# Reading a Nanobody Interface on a Halobacterial DUF433 Domain

The surface covered here is a shallow, mixed one: stretches of helix joined by loops, with acidic and basic side chains set around nonpolar patches and an exposed tyrosine. It belongs to a DUF433 domain-containing protein from Halobacteria, a family named for a domain of unknown function. The binder is a nanobody, which reaches the surface mostly through its three variable loops, CDR1 to CDR3. Every structure and every binding effect described below was computed; none was measured.

Target sequence: MFGNARILLNHLNNKYGIVMVRVVETEGVLGGKPRIKGTRVSAEQVYEMYRQKDMSPTEIAEILPSVDLEGVESAIMYEQSC

Starting nanobody: QVQLQESGGGVVGPGGSLRLACAFSGRTFKLFETAWFRQTPGEERDFVAAILWASGSSSYGDFVEGRFTITRDNAKNTVNLQMNFLKPEDTADYYCAASYYFANAKDFDYWGQGTQVTVSS

Structure prediction before any mutation:
Amino acid sequence: MFGNARILLNHLNNKYGIVMVRVVETEGVLGGKPRIKGTRVSAEQVYEMYRQKDMSPTEIAEILPSVDLEGVESAIMYEQSC
Amino acid sequence: QVQLQESGGGVVGPGGSLRLACAFSGRTFKLFETAWFRQTPGEERDFVAAILWASGSSSYGDFVEGRFTITRDNAKNTVNLQMNFLKPEDTADYYCAASYYFANAKDFDYWGQGTQVTVSS
């Protein structure tokens, strides 16, 4: 096996450099769920907006005031690798 | 849902420059990632460069070594590859690709027909 989804994402995230620093896990914040760094917006919430509500990354960033476009992209990339 | 067409290929001497363009039509606003690949006969496609559609964040294959620049023009719905300091080993068919998802190399959903770049020594 290539490894778990997070290891694969880390290899692919290094392809873009800045995407790696945007999704973090912190014990005690959102129960340790992956989130966009500096926010309480989970990667899972962003991905639901992208896939289930059919929103573009730009539209998501416009709706979520604490999140920038690169954070949205990072969340999508993280979730697609899981 | 999206169509891609490459242009800008041709013949150039070593050290020369070419600018490739990939024109997108169709449902472009939901694109996530676009990329350029190249291929020589009998070999697998090789990753050249990628750019995220929304932010413009980009990355390059190791062999590029700072010689190529990928850019996006939202107004024209194009992605361009400026290739400088071309070497004979850059001779290949160049393909643009796109996906609505984050993709591994060679797993893109949509591909152009390719444009030939020939660097003659």

Residues are counted sequentially along each chain, not by an antibody numbering scheme.

In the starting model, CDR1 placed Lys30 against the target's Asp54, Phe32 on a patch including the target's Ile76 and Met77, and Glu33 against the target's Lys15 and Tyr16. CDR2 laid Ala50 and Leu52 on Tyr16 and set its serines near Glu70, Glu73 and Lys15. In CDR3, Tyr100, Tyr101 and Phe102 ran along Tyr50, Arg51, Met77 and Gln80 of the target.

Each mutant below was built on the best design so far, called the parent, and compared with it.

## The three loops at first contact

The first mutant carried K30M in CDR1 and F102L in CDR3. Predicted affinity decreased sharply, and the parent stayed unchanged. Lys30 had formed a salt bridge with the target's Asp54, while Phe102 had packed on Leu12, Lys15, Tyr16 and Met77. The new side chains could not be placed reliably. Methionine has no charge to offer Asp54 and leucine no aromatic ring, so either edit may have contributed.

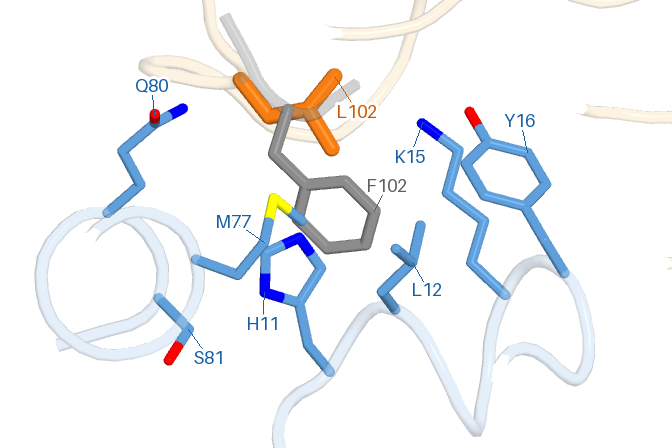
F102L, with the old side chain in gray, the new one in orange, and the target's residues, including Lys15, Tyr16 and Met77, in blue. In every panel, a dashed line is a polar contact in that particular model; the text goes by what most predictions agree on, which may be fewer bonds.

The next mutant paired A50N with L52R, both in CDR2. The calculation disfavored it, and the parent was kept. Ala50 had rested on the target's Tyr16, and Leu52 on Tyr16 and Glu73. The model gave no dependable position for either replacement. Two polar side chains, one of them charged, probably gave up nonpolar packing against Tyr16.

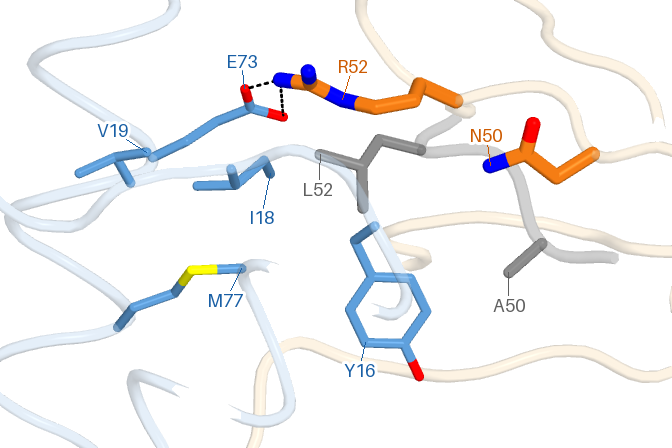
L52R and A50N, drawn with the target's Tyr16, Ile18, Val19, Glu73 and Met77.

E33V in CDR1 was then combined with N104G in CDR3. Predicted affinity decreased, leaving the parent in place. Glu33 had made a salt bridge to the target's Lys15 and a hydrogen bond to Tyr16; Asn104 had no steady contact to lose. Valine can form neither of Glu33's polar contacts, which probably accounts for much of the drop, though the edits were not separated.

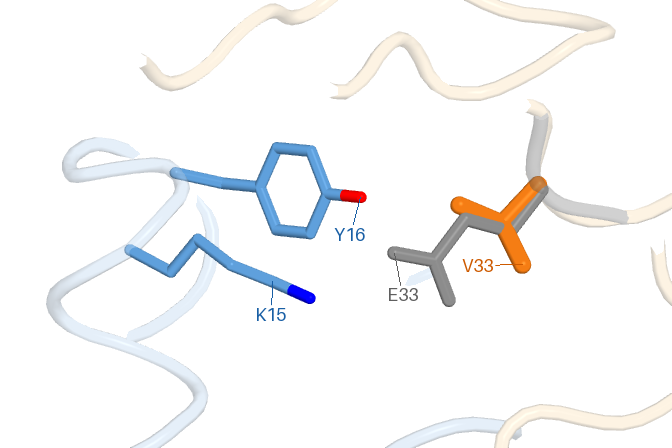
E33V, laid onto the parent's pose, beside the target's Lys15 and Tyr16.

F32H in CDR1 and Y100F in CDR3 came together in the following mutant. It was strongly disfavored by the calculation, and the parent did not change. Phe32 had packed on the target's Pro57, Glu73, Ile76 and Met77. Tyr100 had touched Tyr50 through a backbone hydrogen bond, which does not depend directly on its side chain. The more polar histidine ring was probably a poorer match for the nonpolar part of the patch, but the new pose was too uncertain to confirm this.

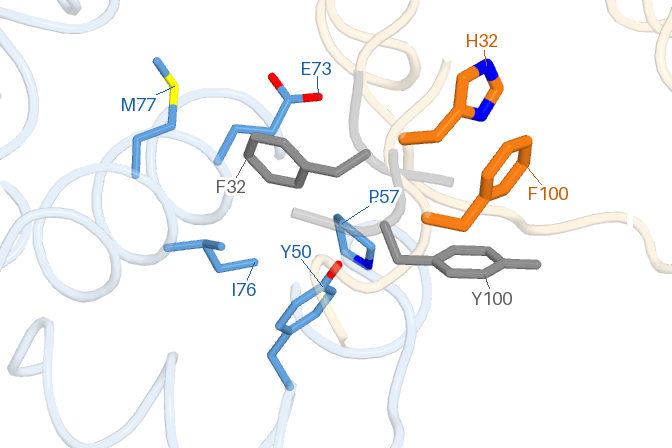
F32H and Y100F, laid onto the parent's pose, with the target's Tyr50, Pro57, Glu73, Ile76 and Met77.

S59H in CDR2 was tried with Y100D in CDR3. The calculation disfavored the pair, so the parent remained. Ser59's side chain had hydrogen-bonded to the backbone of the target's Lys15 and packed on Lys15 and Tyr16. Histidine is much larger, and may not have fitted where serine had. Neither new residue was modelled with confidence, and the share due to Y100D is unknown.

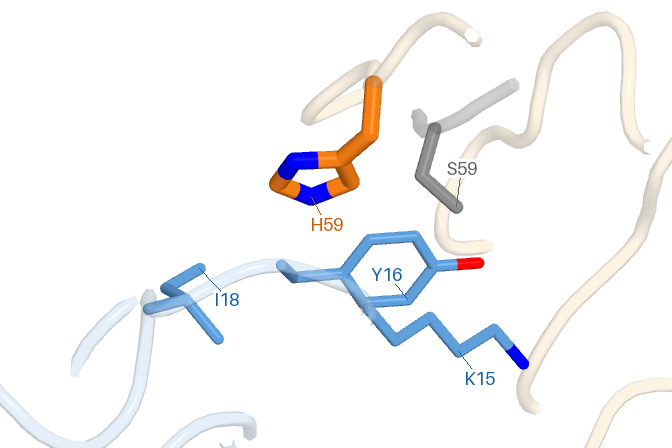
S59H, shown with the target's Lys15, Tyr16 and Ile18.

## CDR3 along the target's helices

The next mutant changed two neighbors in CDR3, Y100E and Y101H. Predicted affinity increased, and this mutant became the parent. Glu100 kept the backbone hydrogen bond to the target's Tyr50. His101 made only slight contact with Tyr50 and Gln80, where Tyr101 had packed on Arg51 and Gln80. Elsewhere, Lys30 lost its packing on Met55, and Ser57 its hydrogen bond to Glu70. These contacts do not explain the gain, which belongs to the pair.

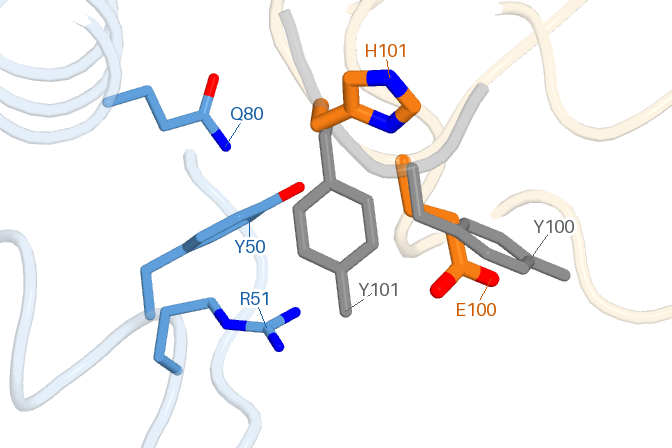
Y101H and Y100E, with the target's Tyr50, Arg51 and Gln80.

K30Q in CDR1 joined F102H in CDR3 on this new parent. Predicted affinity fell sharply, and the parent was retained. Lys30 now hydrogen-bonded with the target's Tyr50 as well as pairing with Asp54; Phe102 packed on Lys15, Tyr16 and Met77. Glutamine is neutral and cannot replace the salt bridge, a likely part of the loss. The model settled on no clear placement for either new side chain, so the contribution of F102H stays open.

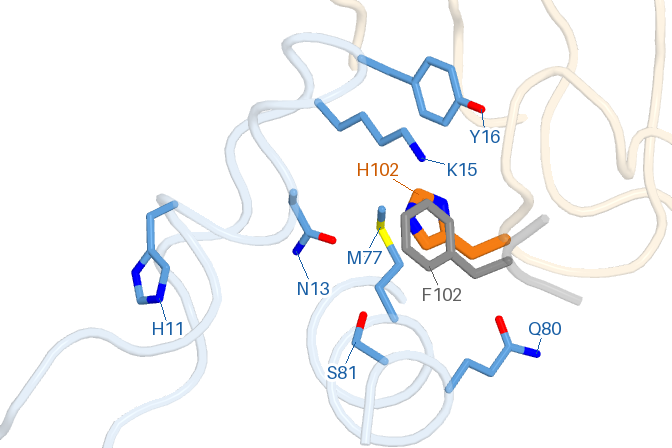
F102H, among target residues that include His11, Lys15, Tyr16, Met77 and Gln80.

F102Y was next combined with N104R, again in CDR3. The calculation favored this mutant, and it became the parent. Tyr102 kept an aromatic ring against the target's Tyr16 and Met77, added packing on Asn14, and gained a side-chain hydrogen bond to the backbone of Lys15. Its backbone bond to Gln80 persisted. Arg104 only grazed Ser81, while Ser57 regained its hydrogen bond to Glu70. The added hydroxyl probably helped, although the two edits were not tested apart.

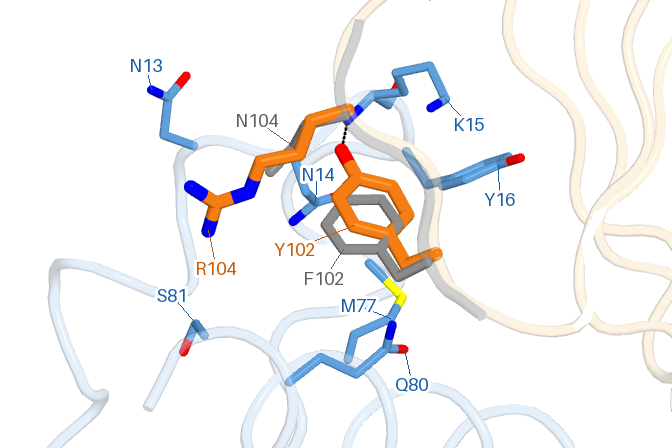
F102Y and N104R, with target residues including Asn14, Lys15, Tyr16, Met77 and Gln80.

## Position 57 and the target's Glu70

One mutant then combined F29S in CDR1 with S57T in CDR2. Predicted affinity decreased sharply; the parent stood. The whole pose moved. Thr57 lost the hydrogen bond Ser57 had made to the target's Glu70, and Glu33 lost its salt bridge to Lys15 and its contacts with Tyr16. New contacts, including Arg27 with Asp54 and Phe47 with Tyr16, did not compensate. Losing the charge pair at Lys15 was probably costly, but which edit moved the pose is unclear.

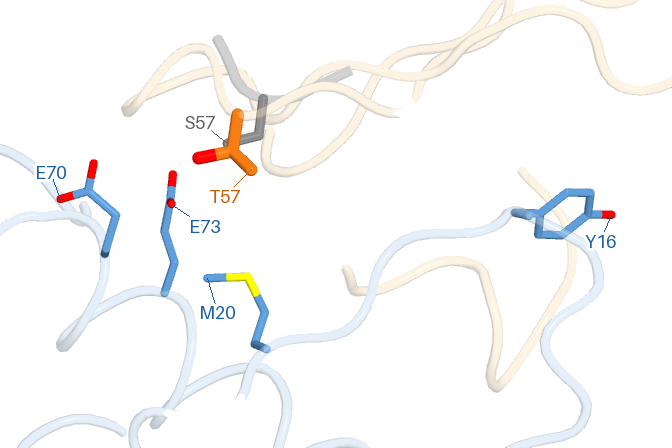
S57T, drawn with the target's Tyr16, Met20, Glu70 and Glu73.

S57T also appeared with A105G in CDR3. The calculation strongly disfavored this mutant, and the parent was kept. Again the pose shifted: Thr57 lacked the hydrogen bond to the target's Glu70, Lys30 lost contacts with Tyr50, and Glu33 lost its bridge to Lys15. Ala50 and Leu52 moved onto Ile18 instead. The broken salt bridge is again a plausible cost, with neither edit identifiable as the cause of the shift.

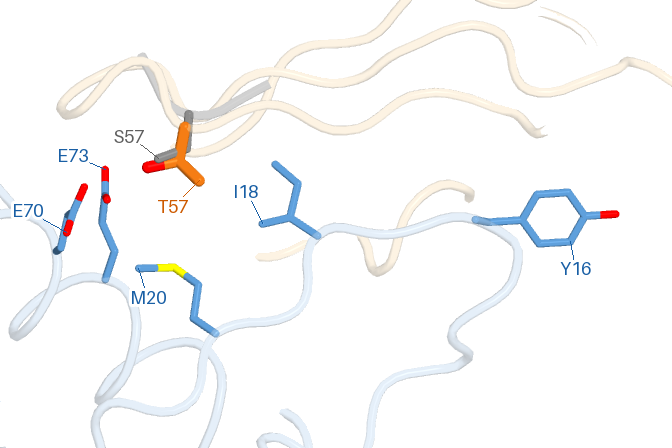
S57T, beside the target's Tyr16, Ile18, Met20, Glu70 and Glu73.

## The nonpolar center of CDR1 and CDR2

F32K in CDR1 and L52Y in CDR2 were introduced together. Predicted affinity dropped by a large margin, and the parent did not change. Phe32 had covered the target's Glu73, Ile76 and Met77; Leu52 had packed on Tyr16, Met20 and Glu73. Neither replacement had a trustworthy position. A charged lysine probably suited Ile76 and Met77 poorly, even with Glu73 nearby, while the effect of L52Y could not be isolated.

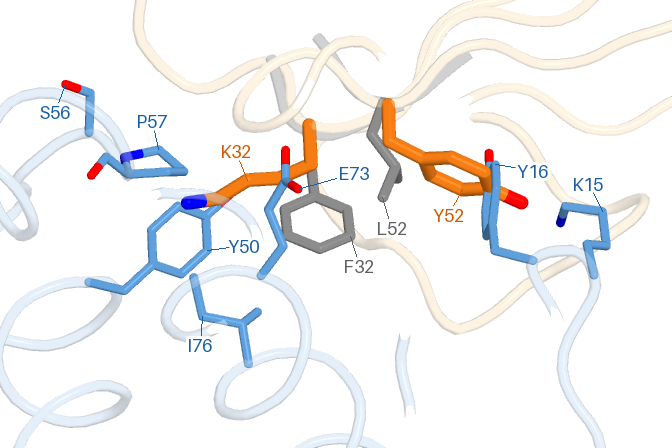
L52Y and F32K, laid onto the parent's pose, with target residues including Tyr16, Glu73 and Ile76.

The following mutant altered CDR2 alone, with I51H and L52M. It was strongly disfavored by the calculation, so the parent remained. Ile51 had only brushed the target's Tyr16, whereas Leu52 had packed on Tyr16, Met20 and Glu73. No reliable new contacts were modelled. Since methionine is also nonpolar and Ile51 contributed little directly, the contacts do not explain so large a loss.

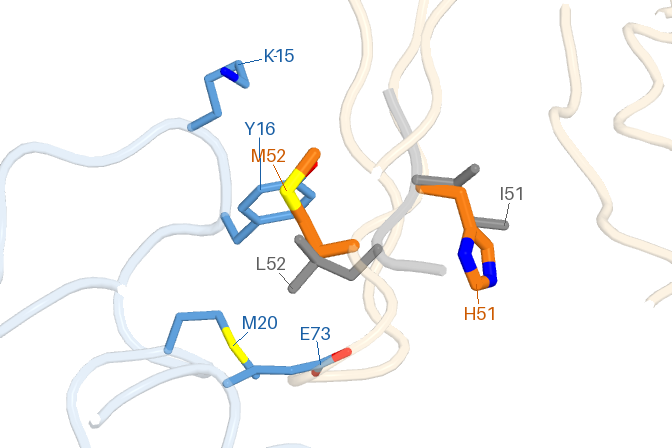
L52M and I51H, laid onto the parent's pose, near the target's Lys15, Tyr16, Met20 and Glu73.

## The small side chains of CDR2 and their neighbors

S55T and S59T added a methyl group at each of two CDR2 positions. Predicted affinity decreased, and the parent was retained. Thr55 preserved both hydrogen bonds to the target's Glu73 and added packing on Leu69 and Glu73. Thr59 preserved its contacts with Lys15 and Tyr16. Elsewhere, Leu52 lost its packing on Met20 and Ser57 its hydrogen bond to Glu70. With the local contacts intact, the cause remains uncertain.

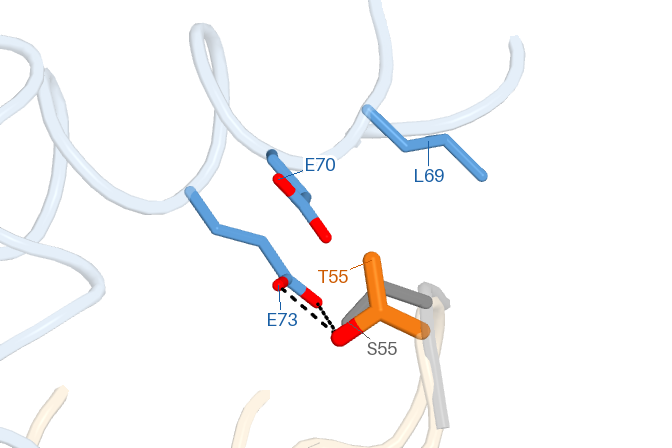
S55T, with the target's Leu69, Glu70 and Glu73.

S59I in CDR2 was then paired with A103T in CDR3. The calculation strongly disfavored it, leaving the parent unchanged. Ser59's side chain had bonded to the backbone of the target's Lys15, and Ala103 had bonded to Lys15 through its own backbone. Isoleucine's side chain cannot hydrogen-bond, a likely source of some of the loss. The new arrangement was not predicted with confidence, and A103T may also have mattered.

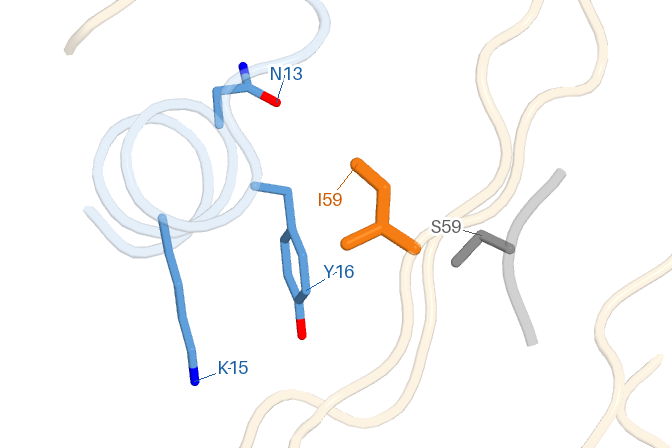
S59I, shown with the target's Asn13, Lys15 and Tyr16.

## CDR1 beside Lys15 and Asp54

F29Y and E33Q placed two edits in CDR1. Predicted affinity decreased sharply, and the parent stood. Gln33 made only slight contact with the target's Tyr16 and Ile18, without Glu33's salt bridge to Lys15. The pose shifted too, costing Lys30 its packing on Tyr50 and Ser59 its hydrogen bond to the Lys15 backbone. Glutamine's missing charge probably mattered; Phe29 had contributed only marginal contacts with Asp54 and Ser56.

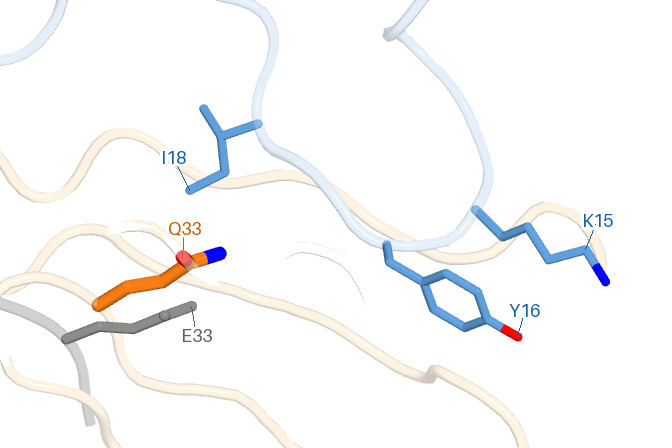
E33Q, beside the target's Lys15, Tyr16 and Ile18.

F29L in CDR1 accompanied I51V in CDR2. The calculation strongly disfavored this mutant, and the parent was kept. Both original residues had touched the target only lightly, Phe29 at Asp54 and Ser56, Ile51 at Tyr16. The replacements lacked a dependable pose. Direct contacts therefore do not account for the size of the drop.

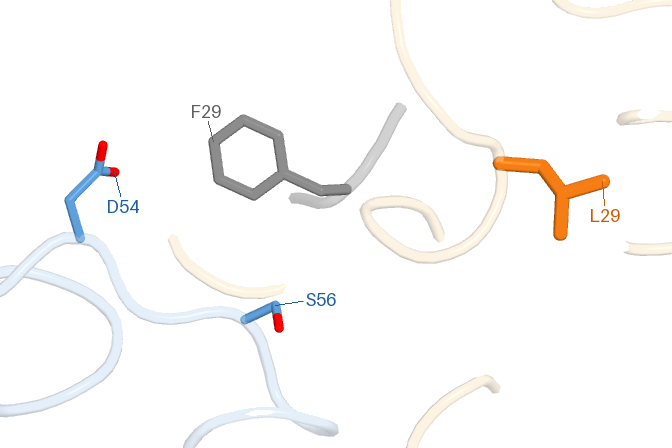
F29L, laid onto the parent's pose, near the target's Asp54 and Ser56.

## CDR2 and CDR3 across the target's first helix

S57T returned, this time with A103S in CDR3. Predicted affinity increased, and the mutant became the parent. Thr57 kept the hydrogen bond to the target's Glu70 and packed on Tyr16 and Met20. Ser103 retained the backbone bond to Lys15. Arg104 gained packing on Asn10 and a side-chain hydrogen bond to its backbone. Threonine's extra methyl probably helped fill space beside Tyr16 and Met20, though A103S shares in the result.

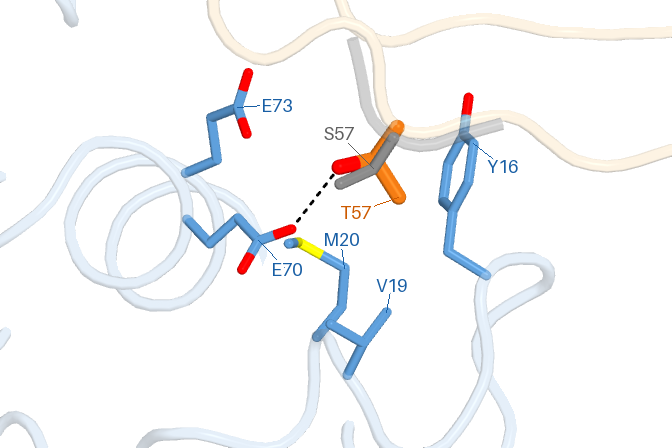
S57T, with the target's Tyr16, Val19, Met20, Glu70 and Glu73.

L52M in CDR2 was combined with E100L in CDR3. Predicted affinity fell sharply, and the parent remained. Met52 still packed on the target's Tyr16, Met20 and Glu73, and Leu100 still made its backbone bond to Tyr50. Arg104 lost its packing on Asn10. Leucine also removed Glu100's negative charge, but no recorded contact shows why that would matter, so the large loss is largely unexplained.

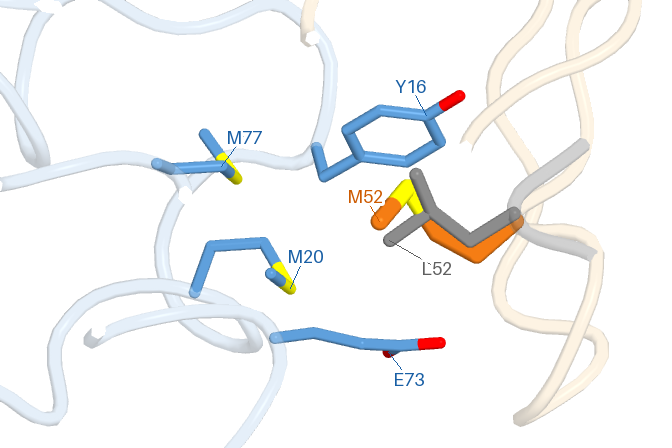
L52M, drawn with the target's Tyr16, Met20, Glu73 and Met77.

A50E and A54M enlarged two small CDR2 residues. The mutant was strongly disfavored by the calculation, and the parent was retained. Ala50 had packed on the target's Tyr16, while Ala54 had hydrogen-bonded to Glu73 through its backbone. Neither new side chain was placed with confidence. Their greater bulk was probably hard to accommodate so close to the target, though the edits' separate effects are unknown.

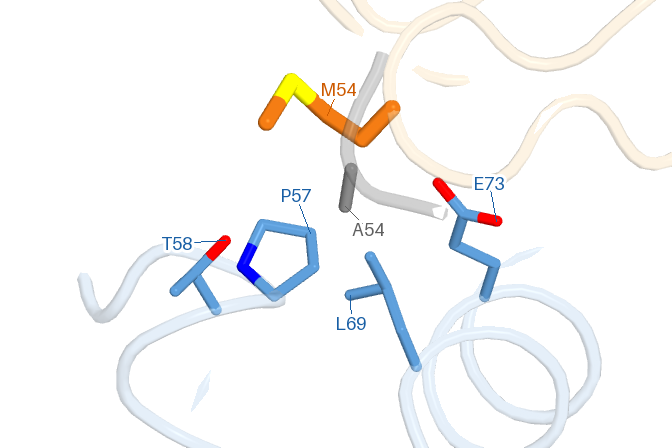
A54M, near the target's Pro57, Thr58, Leu69 and Glu73.

The overall best design therefore carried S57T, Y100E, Y101H, F102Y, A103S and N104R. Its predicted affinity was far higher than that of the starting nanobody, and its interface was modelled with confidence.

Final nanobody: QVQLQESGGGVVGPGGSLRLACAFSGRTFKLFETAWFRQTPGEERDFVAAILWASGTSSYGDFVEGRFTITRDNAKNTVNLQMNFLKPEDTADYYCAASEHYSRAKDFDYWGQGTQVTVSS

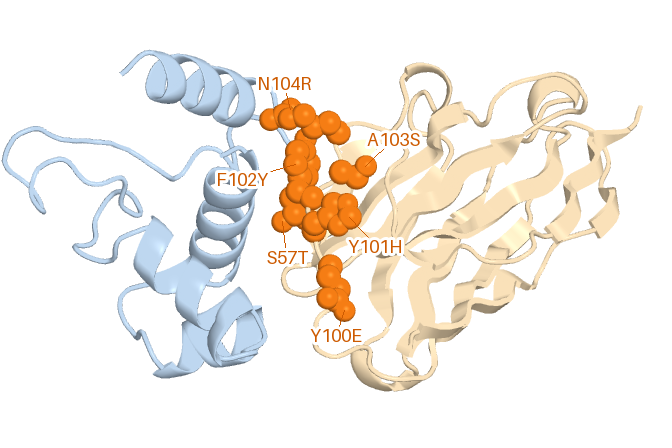
The whole final complex, with the target in pale blue, the binder in pale orange, and the side chains that differ from the start as orange spheres.

## What this target wants from a binder

The predictions favor charge where the target offers its opposite. Binder position 30 called for a positive side chain facing the target's Asp54, and position 33 for a negative one facing Lys15. Every neutral replacement tried at these positions lost, though always alongside another edit.

Between those charges, the predictions favor nonpolar contact: phenylalanine at 32 over Ile76 and Met77, and leucine at 52 against Tyr16 and Met20. The case for leucine is less certain, because methionine could keep the same contacts and still appear in a losing pair. Position 102 favored an aromatic ring, with tyrosine's hydroxyl adding a bond to the Lys15 backbone.

CDR2 favored small residues at 50 and 54, and serine at 55 and 59, where a hydroxyl could reach Glu73 or the Lys15 backbone. Threonine kept those bonds but still lost when placed at both serine positions. At 57, threonine won only in one setting, so its value seems to depend on its partners and on a stable pose.

In CDR3, glutamate at 100, histidine at 101, serine at 103 and arginine at 104 were all carried forward in pairs, and their individual worth is unproven. Arginine at least gained contacts with the target's first helix. The predictions advise against neutralizing the charge pairs, putting polar groups on the nonpolar patch, or crowding the small CDR2 positions. They also urge caution at 29 and 51, where even modest edits accompanied large losses that direct contacts did not explain.